Q: What chemical problem does this site pose for a binder?

A: The target, a GUN4-like domain-containing protein from Cyanobacteriota, presents a largely loop-built surface where aromatic rings lie among arginines. A binder has to cover the rings while accommodating positive charges and exposed backbone. Every structure and binding outcome here comes from computation, and none is a measurement.

Q: The target sequence is: MTVPAELLDELRQARGRQRQRLFSAVLDQAQQLVAFIPTALQAYDPAGDDWAAGSLIQLLMAHGGPTRADFLRSTPQGWFAAPSAMGQDHQPLQRALAIEAFEEADRLTMASLRRMAGPAAVGRGYVFFSEVPALAMVDLDTIDRLWVAYSRGRYGFSVQRRLLKACGGRWEQLWSRLGWKEDGVWTRYPHQFTWRHGAPEGHMPLVNQLRGVRLMDALLNHPAIVARCPGA

The starting minibinder, our first reference, is: EELTPEQREEEREIGRWVRQYVAETIQQFAKKNADNGEIAARAQRLARRVAAGEATDEELEEAQRIMQEMGDDITLEDLRRFGRPQ

Folding the sequences together gives this model.
């Protein structure tokens, strides 16, 4: 059995299938590894989106006891950097994701989009696709980094963009791939959606444009999201 | 809210999509109740009227109840806003 610090360092360096196997081993030993997590996080970039770091934070939040308490005191703004160019506080989103509260994280994401689009969008209750270009790159980058980091790389607008491209740009294929439509039937918000790691890849965040594709198209083609996709 | 001409067209496009989405859900309700011909026929007529943007206020209230039964949380306010052409 690899000692805790070595296992966590191996996880940090691994990629692909090897990382998945190492992460399974980390999950099996979560209680023994908790005390080592804050030190292991020092080797990660808090301005990045490495899902191994996000997953370790989730384990700390779930199992942490005194180590969790010390960690929270030492990271009052959250461990990942979460800057905003539009006066947004992205820490509630980070906190929700860190405790795997994905439904709340989705709600906070949509609320942030409305606030960034402006008071009219807030009063209206949804964002127009014509309001998307003015959303700041920093804020959309922050939102996507947090979703990717806390979802084992499986959720976020950049993941949805990658999947859309893999579907050849075909929206009907994307809906099925995301688990938003099944056998011609739309998945019903909120109760039919899967608010946990077991959800289909790209399942979250939900763009309120289940009432049309134009908003999602605008979001997935926003320069911030384009910049986050390999081969952009 | 004062909308630009572009935003007004955007809202009309959203309205068309919402009406189709609601109509499709009501059609699924009709299929779920196919063994009760009276309920199924009434639901099919309601779906056609919603899709056409012709539903009355009473019909939109019925549509909302059907949406709830089918597990959708669309509000009556949203249905009144989008249930007829802008």
């Amino acid at each position: 059995m690899t000692v805790p610090a070595e296992l966590l360092d191996e996880l940090r360096q691994a990629r692909g299938r090897q990382r998945q196997r190492l992460f399974s081993a980390v999950l099996d030993q979560a209680q023994q590894l908790v005390a080592f997590i804050p030190t292991a996080l020092q080797a990660y970039d808090p301005a990045g989106d490495d899902w191994a770091a996000g997953s370790l934070i989730q384990l700390l939040m779930a199992h942490g006891g005194p180590t969790r308490a010390d960690f929270l005191r030492s990271t009052p703004q959250g461990w990942f950097a979460a800057p905003s160019a539009m006066g947004q506080d992205h820490q509630p989103l980070q906190r929700a994701l860190a405790i795997e509260a994905f439904e709340e994280a989705d709600r906070l994401t949509m609320a942030s989009l409305r606030r960034m689009a402006g008071p009219a969008a807030v009063g209206r209750g949804y964002v127009f696709f014509s309001e998307v270009p003015a959303l700041a790159m920093v804020d959309l980058d922050t939102i996507d980094r947090l979703w990717v980091a806390y979802s084992r790389g499986r959720y976020g607008f950049s993941v949805q963009r990658r999947l859309l491209k893999a579907c050849g740009g075909r929206w009907e294929q994307l809906w099925s791939r995301l688990g938003w439509k099944e056998d011609g039937v739309w998945t019903r918000y909120p109760h039919q959606f899967t608010w946990r790691h077991g959800a289909p890849e790209g399942h979250m965040p939900l763009v309120n444009q289940l009432r049309g594709v134009r908003l999602m198209d605008a979001l997935l083609n926003h320069p911030a999201i384009v910049a986050r996709c390999p081969g952009a | 809210e004062e909308l630009t001409p572009e935003q007004r067209e955007e809202e009309r496009e959203i309205g068309r999509w919402v009406r189709q989405y609601v109509a499709e859900t009501i059609q699924q309700f009709a299929k779920k109740n196919a063994d009760n011909g009276e309920i199924a026929a009434r639901a099919q007529r309601l779906a056609r009227r919603v899709a056409a943007g012709e539903a009355t206020d009473e019909e939109l209230e019925e549509a909302q109840r059907i949406m709830q039964e089918m597990g959708d949380d669309i509000t009556l306010e949203d249905l009144r806003r989008f249930g007829r052409p802008q």

How do they meet?

A: The binder's first helix runs along the target's Phe128, Arg211 and Trp186. Farther along the binder, Asp73 rests against the target's Tyr189 and Pro190, and Phe82 against its Tyr126. Each variant is an edit to the reference, the best binder so far.

Q: True or false: E10W, in the first helix, is predicted to favor binding.

A: False; it is predicted to disfavor binding strongly. The binder's Glu10 packs against the target's Phe128 and Phe129 and hydrogen-bonds to Ser130 and the nearby backbone. Tryptophan cannot accept those bonds as a carboxylate does, which may be why no reliable bound arrangement emerges.

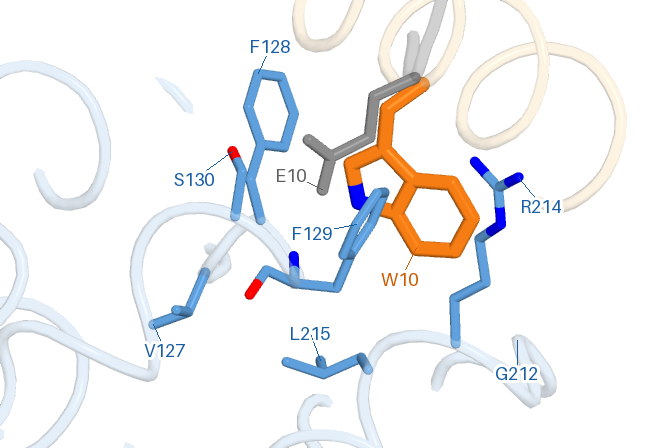
E10W near the target's Phe128, Phe129 and Ser130, with the old side chain gray, the new one orange and target residues blue. Here and below, any dashes link polar atoms that lie close in one sampled model; only those that persist from model to model count as bonds in the text.

Q: Is predicted binding worse or better with T25E, later in that helix?

A: Worse. The binder's Thr25 packs against and hydrogen-bonds to the target's Arg188. Glutamate forms a salt bridge instead, and the binder's Met70 also engages that arginine. The charge pair may not repay the lost packing and the cost of stripping water from a carboxylate.

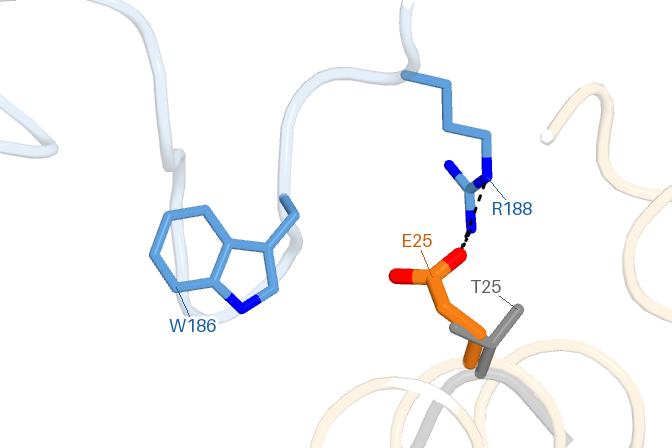
T25E beside the target's Trp186 and Arg188.

Q: Compare the E10K variant with the reference: which is expected to bind more tightly?

A: The reference, by far. As with tryptophan, the binder has no dependable placement. Lysine offers hydrogen-bond donors where Glu10 offers acceptors, so both results suggest that the target's Phe129 and Ser130 need an accepting partner.

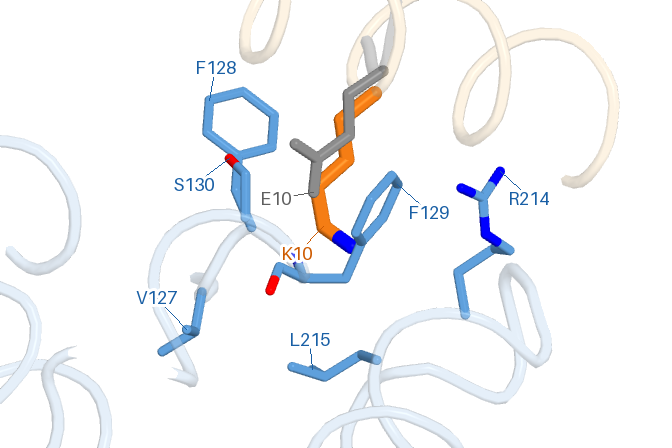
E10K laid onto the earlier design's pose, near the target's Phe128, Phe129 and Ser130.

Q: True or false: W17F, midway along the first helix, should favor binding in the model.

A: True, and this variant becomes the reference. The binder's Trp17 lies against the target's Trp186, Leu210, Arg211 and Gly212, while phenylalanine keeps only Trp186 and Leu210. A smaller, wholly nonpolar ring plausibly fits those two hydrophobic side chains more comfortably.

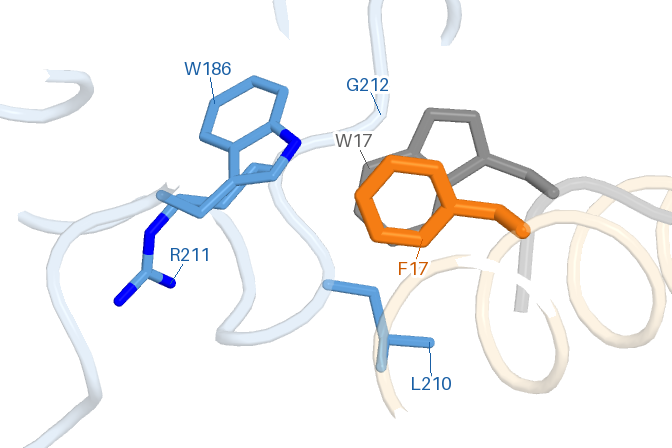
W17F among the target's Trp186, Leu210, Arg211 and Gly212.

Q: Does Q7H, early in that helix, make computed binding worse or better?

A: Worse. The binder's Gln7 packs against the target's Phe128. Histidine does too, and adds a hydrogen bond to the target's Ser130, so the contacts leave the decline unexplained.

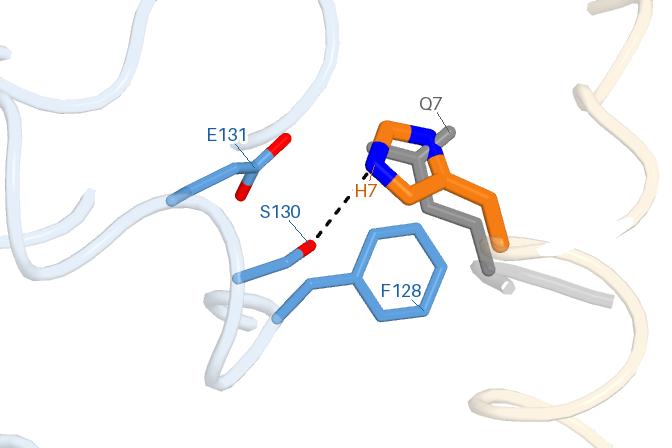
Q7H near the target's Phe128, Ser130 and Glu131.

Q: Which has the tighter predicted binding, the reference or E1F at the binder's N-terminus?

A: The reference. The binder's Glu1 forms a salt bridge with the target's Arg124. Phenylalanine gives that up to lie against the target's Pro119 and Ala120, while the binder's Arg81 presses against Arg124. The new nonpolar contact apparently cannot replace the charge pair.

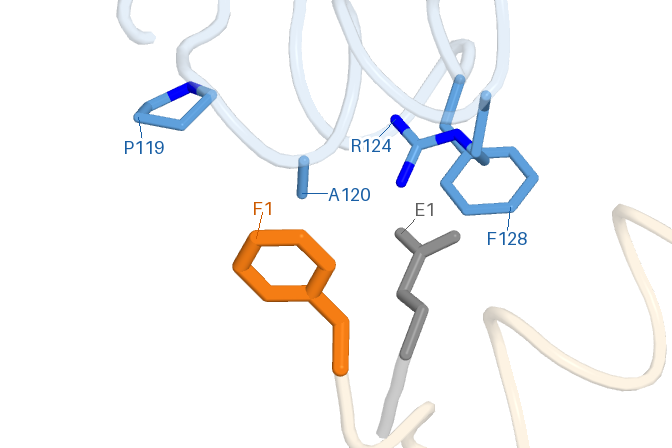
E1F near the target's Pro119, Ala120 and Arg124.

Q: True or false: the model expects M70E, in the third helix, to favor binding.

A: False; predicted binding is about the same, and the reference stays. The binder's Met70 only grazes the target's Arg188 and Gln192. Glutamate packs against Arg188 without forming a salt bridge, so little seems to be gained or lost.

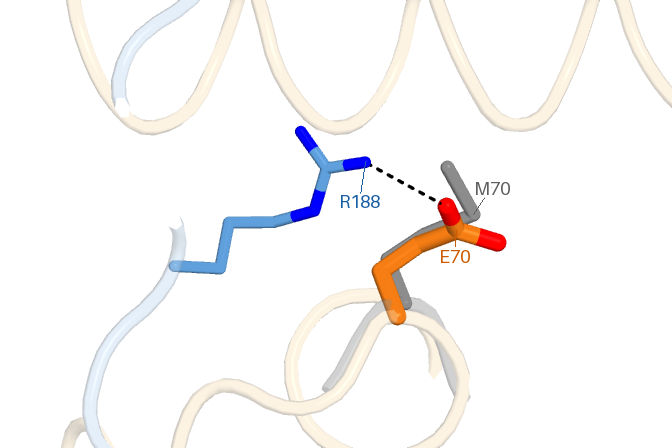
M70E beside the target's Arg188.

Q: Is binding expected to be worse or better with E6K, in the first helix?

A: Worse. The binder's Glu6 has no lasting contact with the target, and lysine merely brushes the target's Ser130, while the binder's Glu10 gains a bond to that serine's backbone. Nothing there accounts for the loss, though added positive charge may be unwelcome near an arginine-rich site.

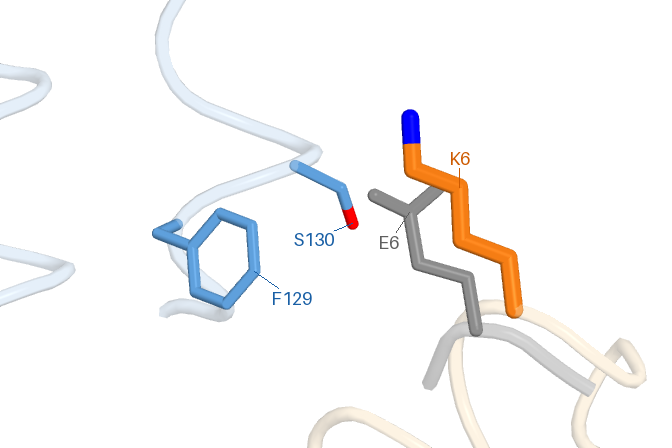
E6K near the target's Phe129 and Ser130.

Q: Set R81D, in the fourth helix, against the reference: which binds more tightly in the model?

A: The reference, by a wide margin. The binder's Arg81 sits near the like-charged Arg124 of the target, but also packs against its Tyr126. Aspartate makes no sustained contact, and the binder's Glu11 loses its hydrogen bond to Tyr126, although Glu10 gains one to the target's Ser130 backbone. The long side chain's support of Tyr126 seems to outweigh any repulsion.

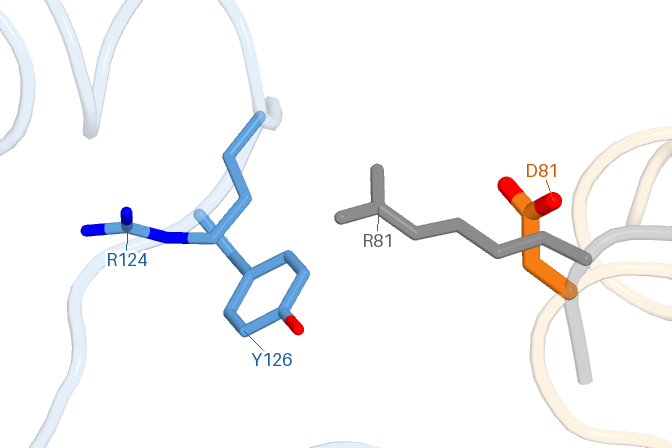
R81D near the target's Arg124 and Tyr126.

Q: True or false: D73F, in the loop before the fourth helix, is predicted to favor binding.

A: False; the prediction is weaker binding. The binder's Asp73 shares a backbone hydrogen bond with the target's Tyr189 and packs against Tyr189 and Pro190. Phenylalanine keeps the bond but shifts its packing to Pro190 and His191. New polar contacts to the target's Arg188 and Arg211 appear elsewhere, yet this loop may be better served by a small polar residue.

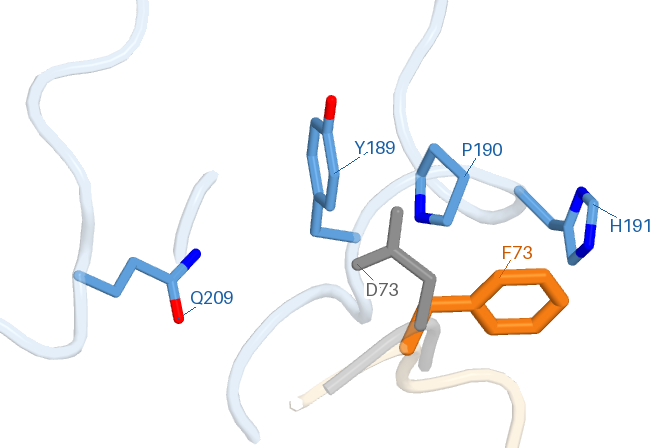
D73F beside the target's Tyr189, Pro190 and His191.

Q: Is modelled binding worse or better with G71I, in the same loop?

A: Worse. The binder's Gly71 skims the target from Arg188 to His191. Isoleucine packs against His191 alone, and the binder's Gln28 gains a hydrogen bond to Arg188. A branched side chain probably restricts the close backbone approach that glycine allows.

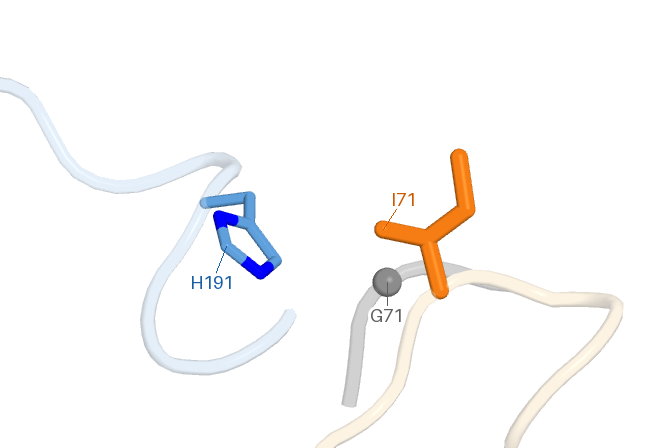
G71I beside the target's His191.

Q: Between the reference and Y21R, in the first helix, which is predicted to bind more tightly?

A: The reference, and the gap is large. The binder's Tyr21 packs against the target's Trp186. Arginine turns instead to the target's Leu210, touching it and bonding to its backbone. The binder's Asp73 also loses its hold on the target's Tyr189 and Pro190, suggesting that the aromatic contact helps seat the binder beyond its own neighborhood.

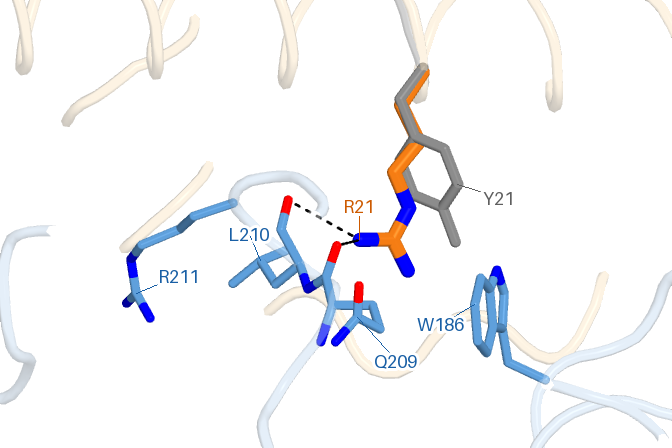
Y21R near the target's Trp186, Leu210 and Arg211, with the old binder laid onto the new pose.

Q: True or false: E1M is expected to favor binding.

A: False; it is expected to weaken it. Methionine drops the salt bridge to the target's Arg124 and finds no stable partner. Together with the phenylalanine result, this points to the charge of the binder's Glu1 as its useful feature.

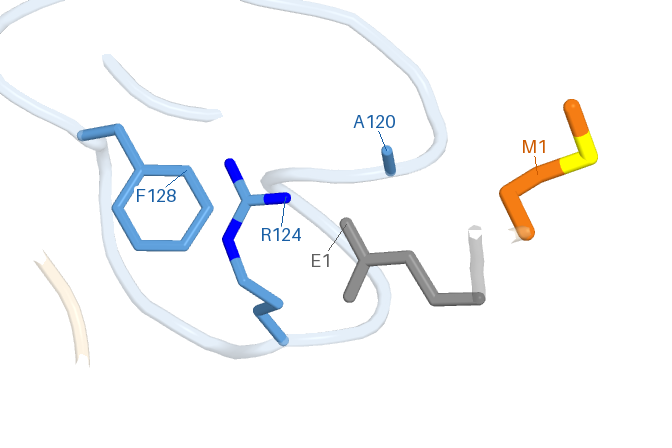
E1M near the target's Ala120, Arg124 and Phe128.

Q: Does F17Y make predicted binding worse or better?

A: Worse. The binder's Phe17 packs against the target's Trp186 and Leu210, whereas tyrosine leaves both for Arg211. Its hydroxyl may be hard to accommodate there. Tyrosine and tryptophan are both larger and more polar than phenylalanine, and both fare worse.

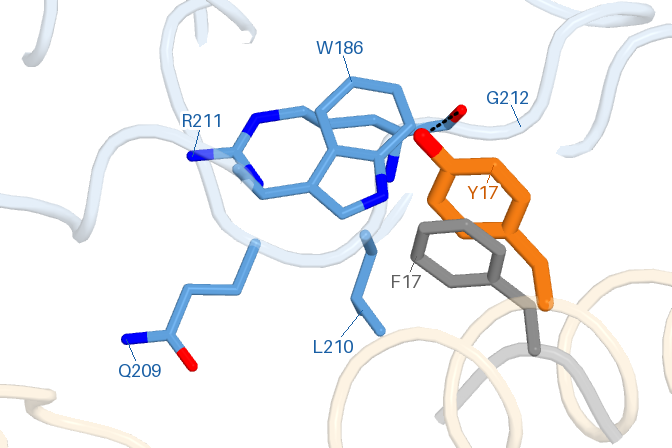
F17Y among the target's Trp186, Leu210 and Arg211.

Q: Compare L3M, in the N-terminal loop, with the reference: which has the tighter computed binding?

A: The reference. Leucine and methionine both pack against the target's Phe128, and the variant adds a contact between the binder's Glu1 and the target's Ala120. The contacts give no clear reason, though methionine's greater flexibility could cost more to restrain.

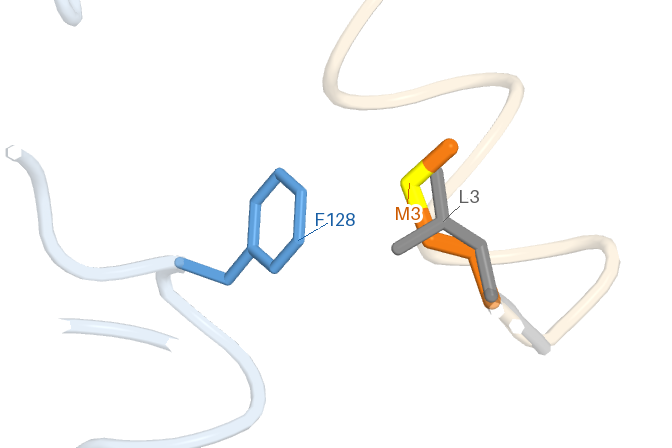
L3M beside the target's Phe128.

Q: True or false: T25A is predicted to favor binding.

A: True, and strongly, so it becomes the reference. In the current reference, the binder's Thr25 simply packs against the target's Arg188, and alanine keeps that contact. The backbone of the binder's Tyr21 now hydrogen-bonds to Arg188, while the binder's Glu24 packs against the target's Val185 and bonds to the Trp186 backbone. A small, helix-favoring residue probably lets its neighbors settle closer, which also fits the poorer result with the larger glutamate.

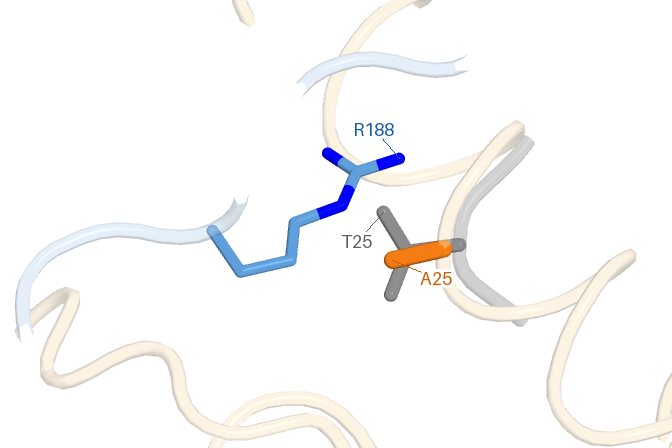
T25A beside the target's Arg188.

Q: Which design is best overall?

A: The one carrying W17F+T25A. It is predicted to bind far better than the start, with a confidently modelled interface.

Its sequence is: EELTPEQREEEREIGRFVRQYVAEAIQQFAKKNADNGEIAARAQRLARRVAAGEATDEELEEAQRIMQEMGDDITLEDLRRFGRPQ

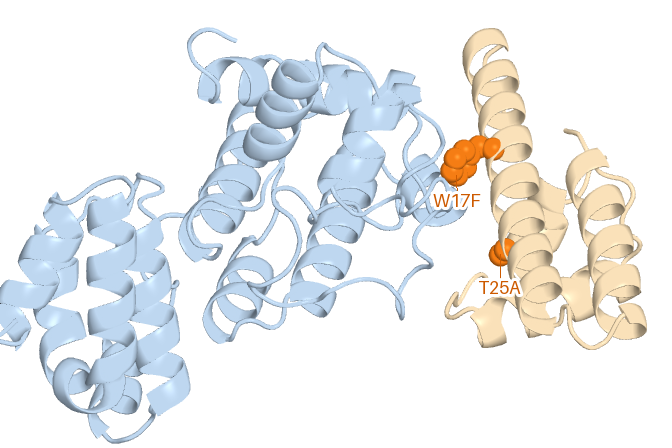
The whole final complex, with the target pale blue, the binder pale orange and the side chains that differ from the start as orange spheres.

Q: What does this target want from a binder?

A: The predictions favor a first helix with Glu10 accepting a hydrogen bond from the target's Phe129 backbone, Leu3 and Gln7 against its Phe128, and Glu1 paired with its Arg124. They favor aromatic cover for the target's Trp186, from a plain phenyl ring at binder position 17 and tyrosine at 21. Position 25 does best small, with neighboring Glu24 supplying the salt bridge to the target's Arg188.

Elsewhere on the binder, they favor compact Gly71 and Asp73, whose backbones bond to the target's His191 and Tyr189, and keeping Arg81 despite the nearby positive charge. The binder's Glu13 pairs with the target's Arg214, and Ile14 and Phe82 cover its Tyr126, but no variant tests them.

The predictions disfavor removing the acids at binder positions 1, 6 and 10, adding bulk at 17, 25, 71 or 73, and introducing a charge simply because the target has an arginine nearby.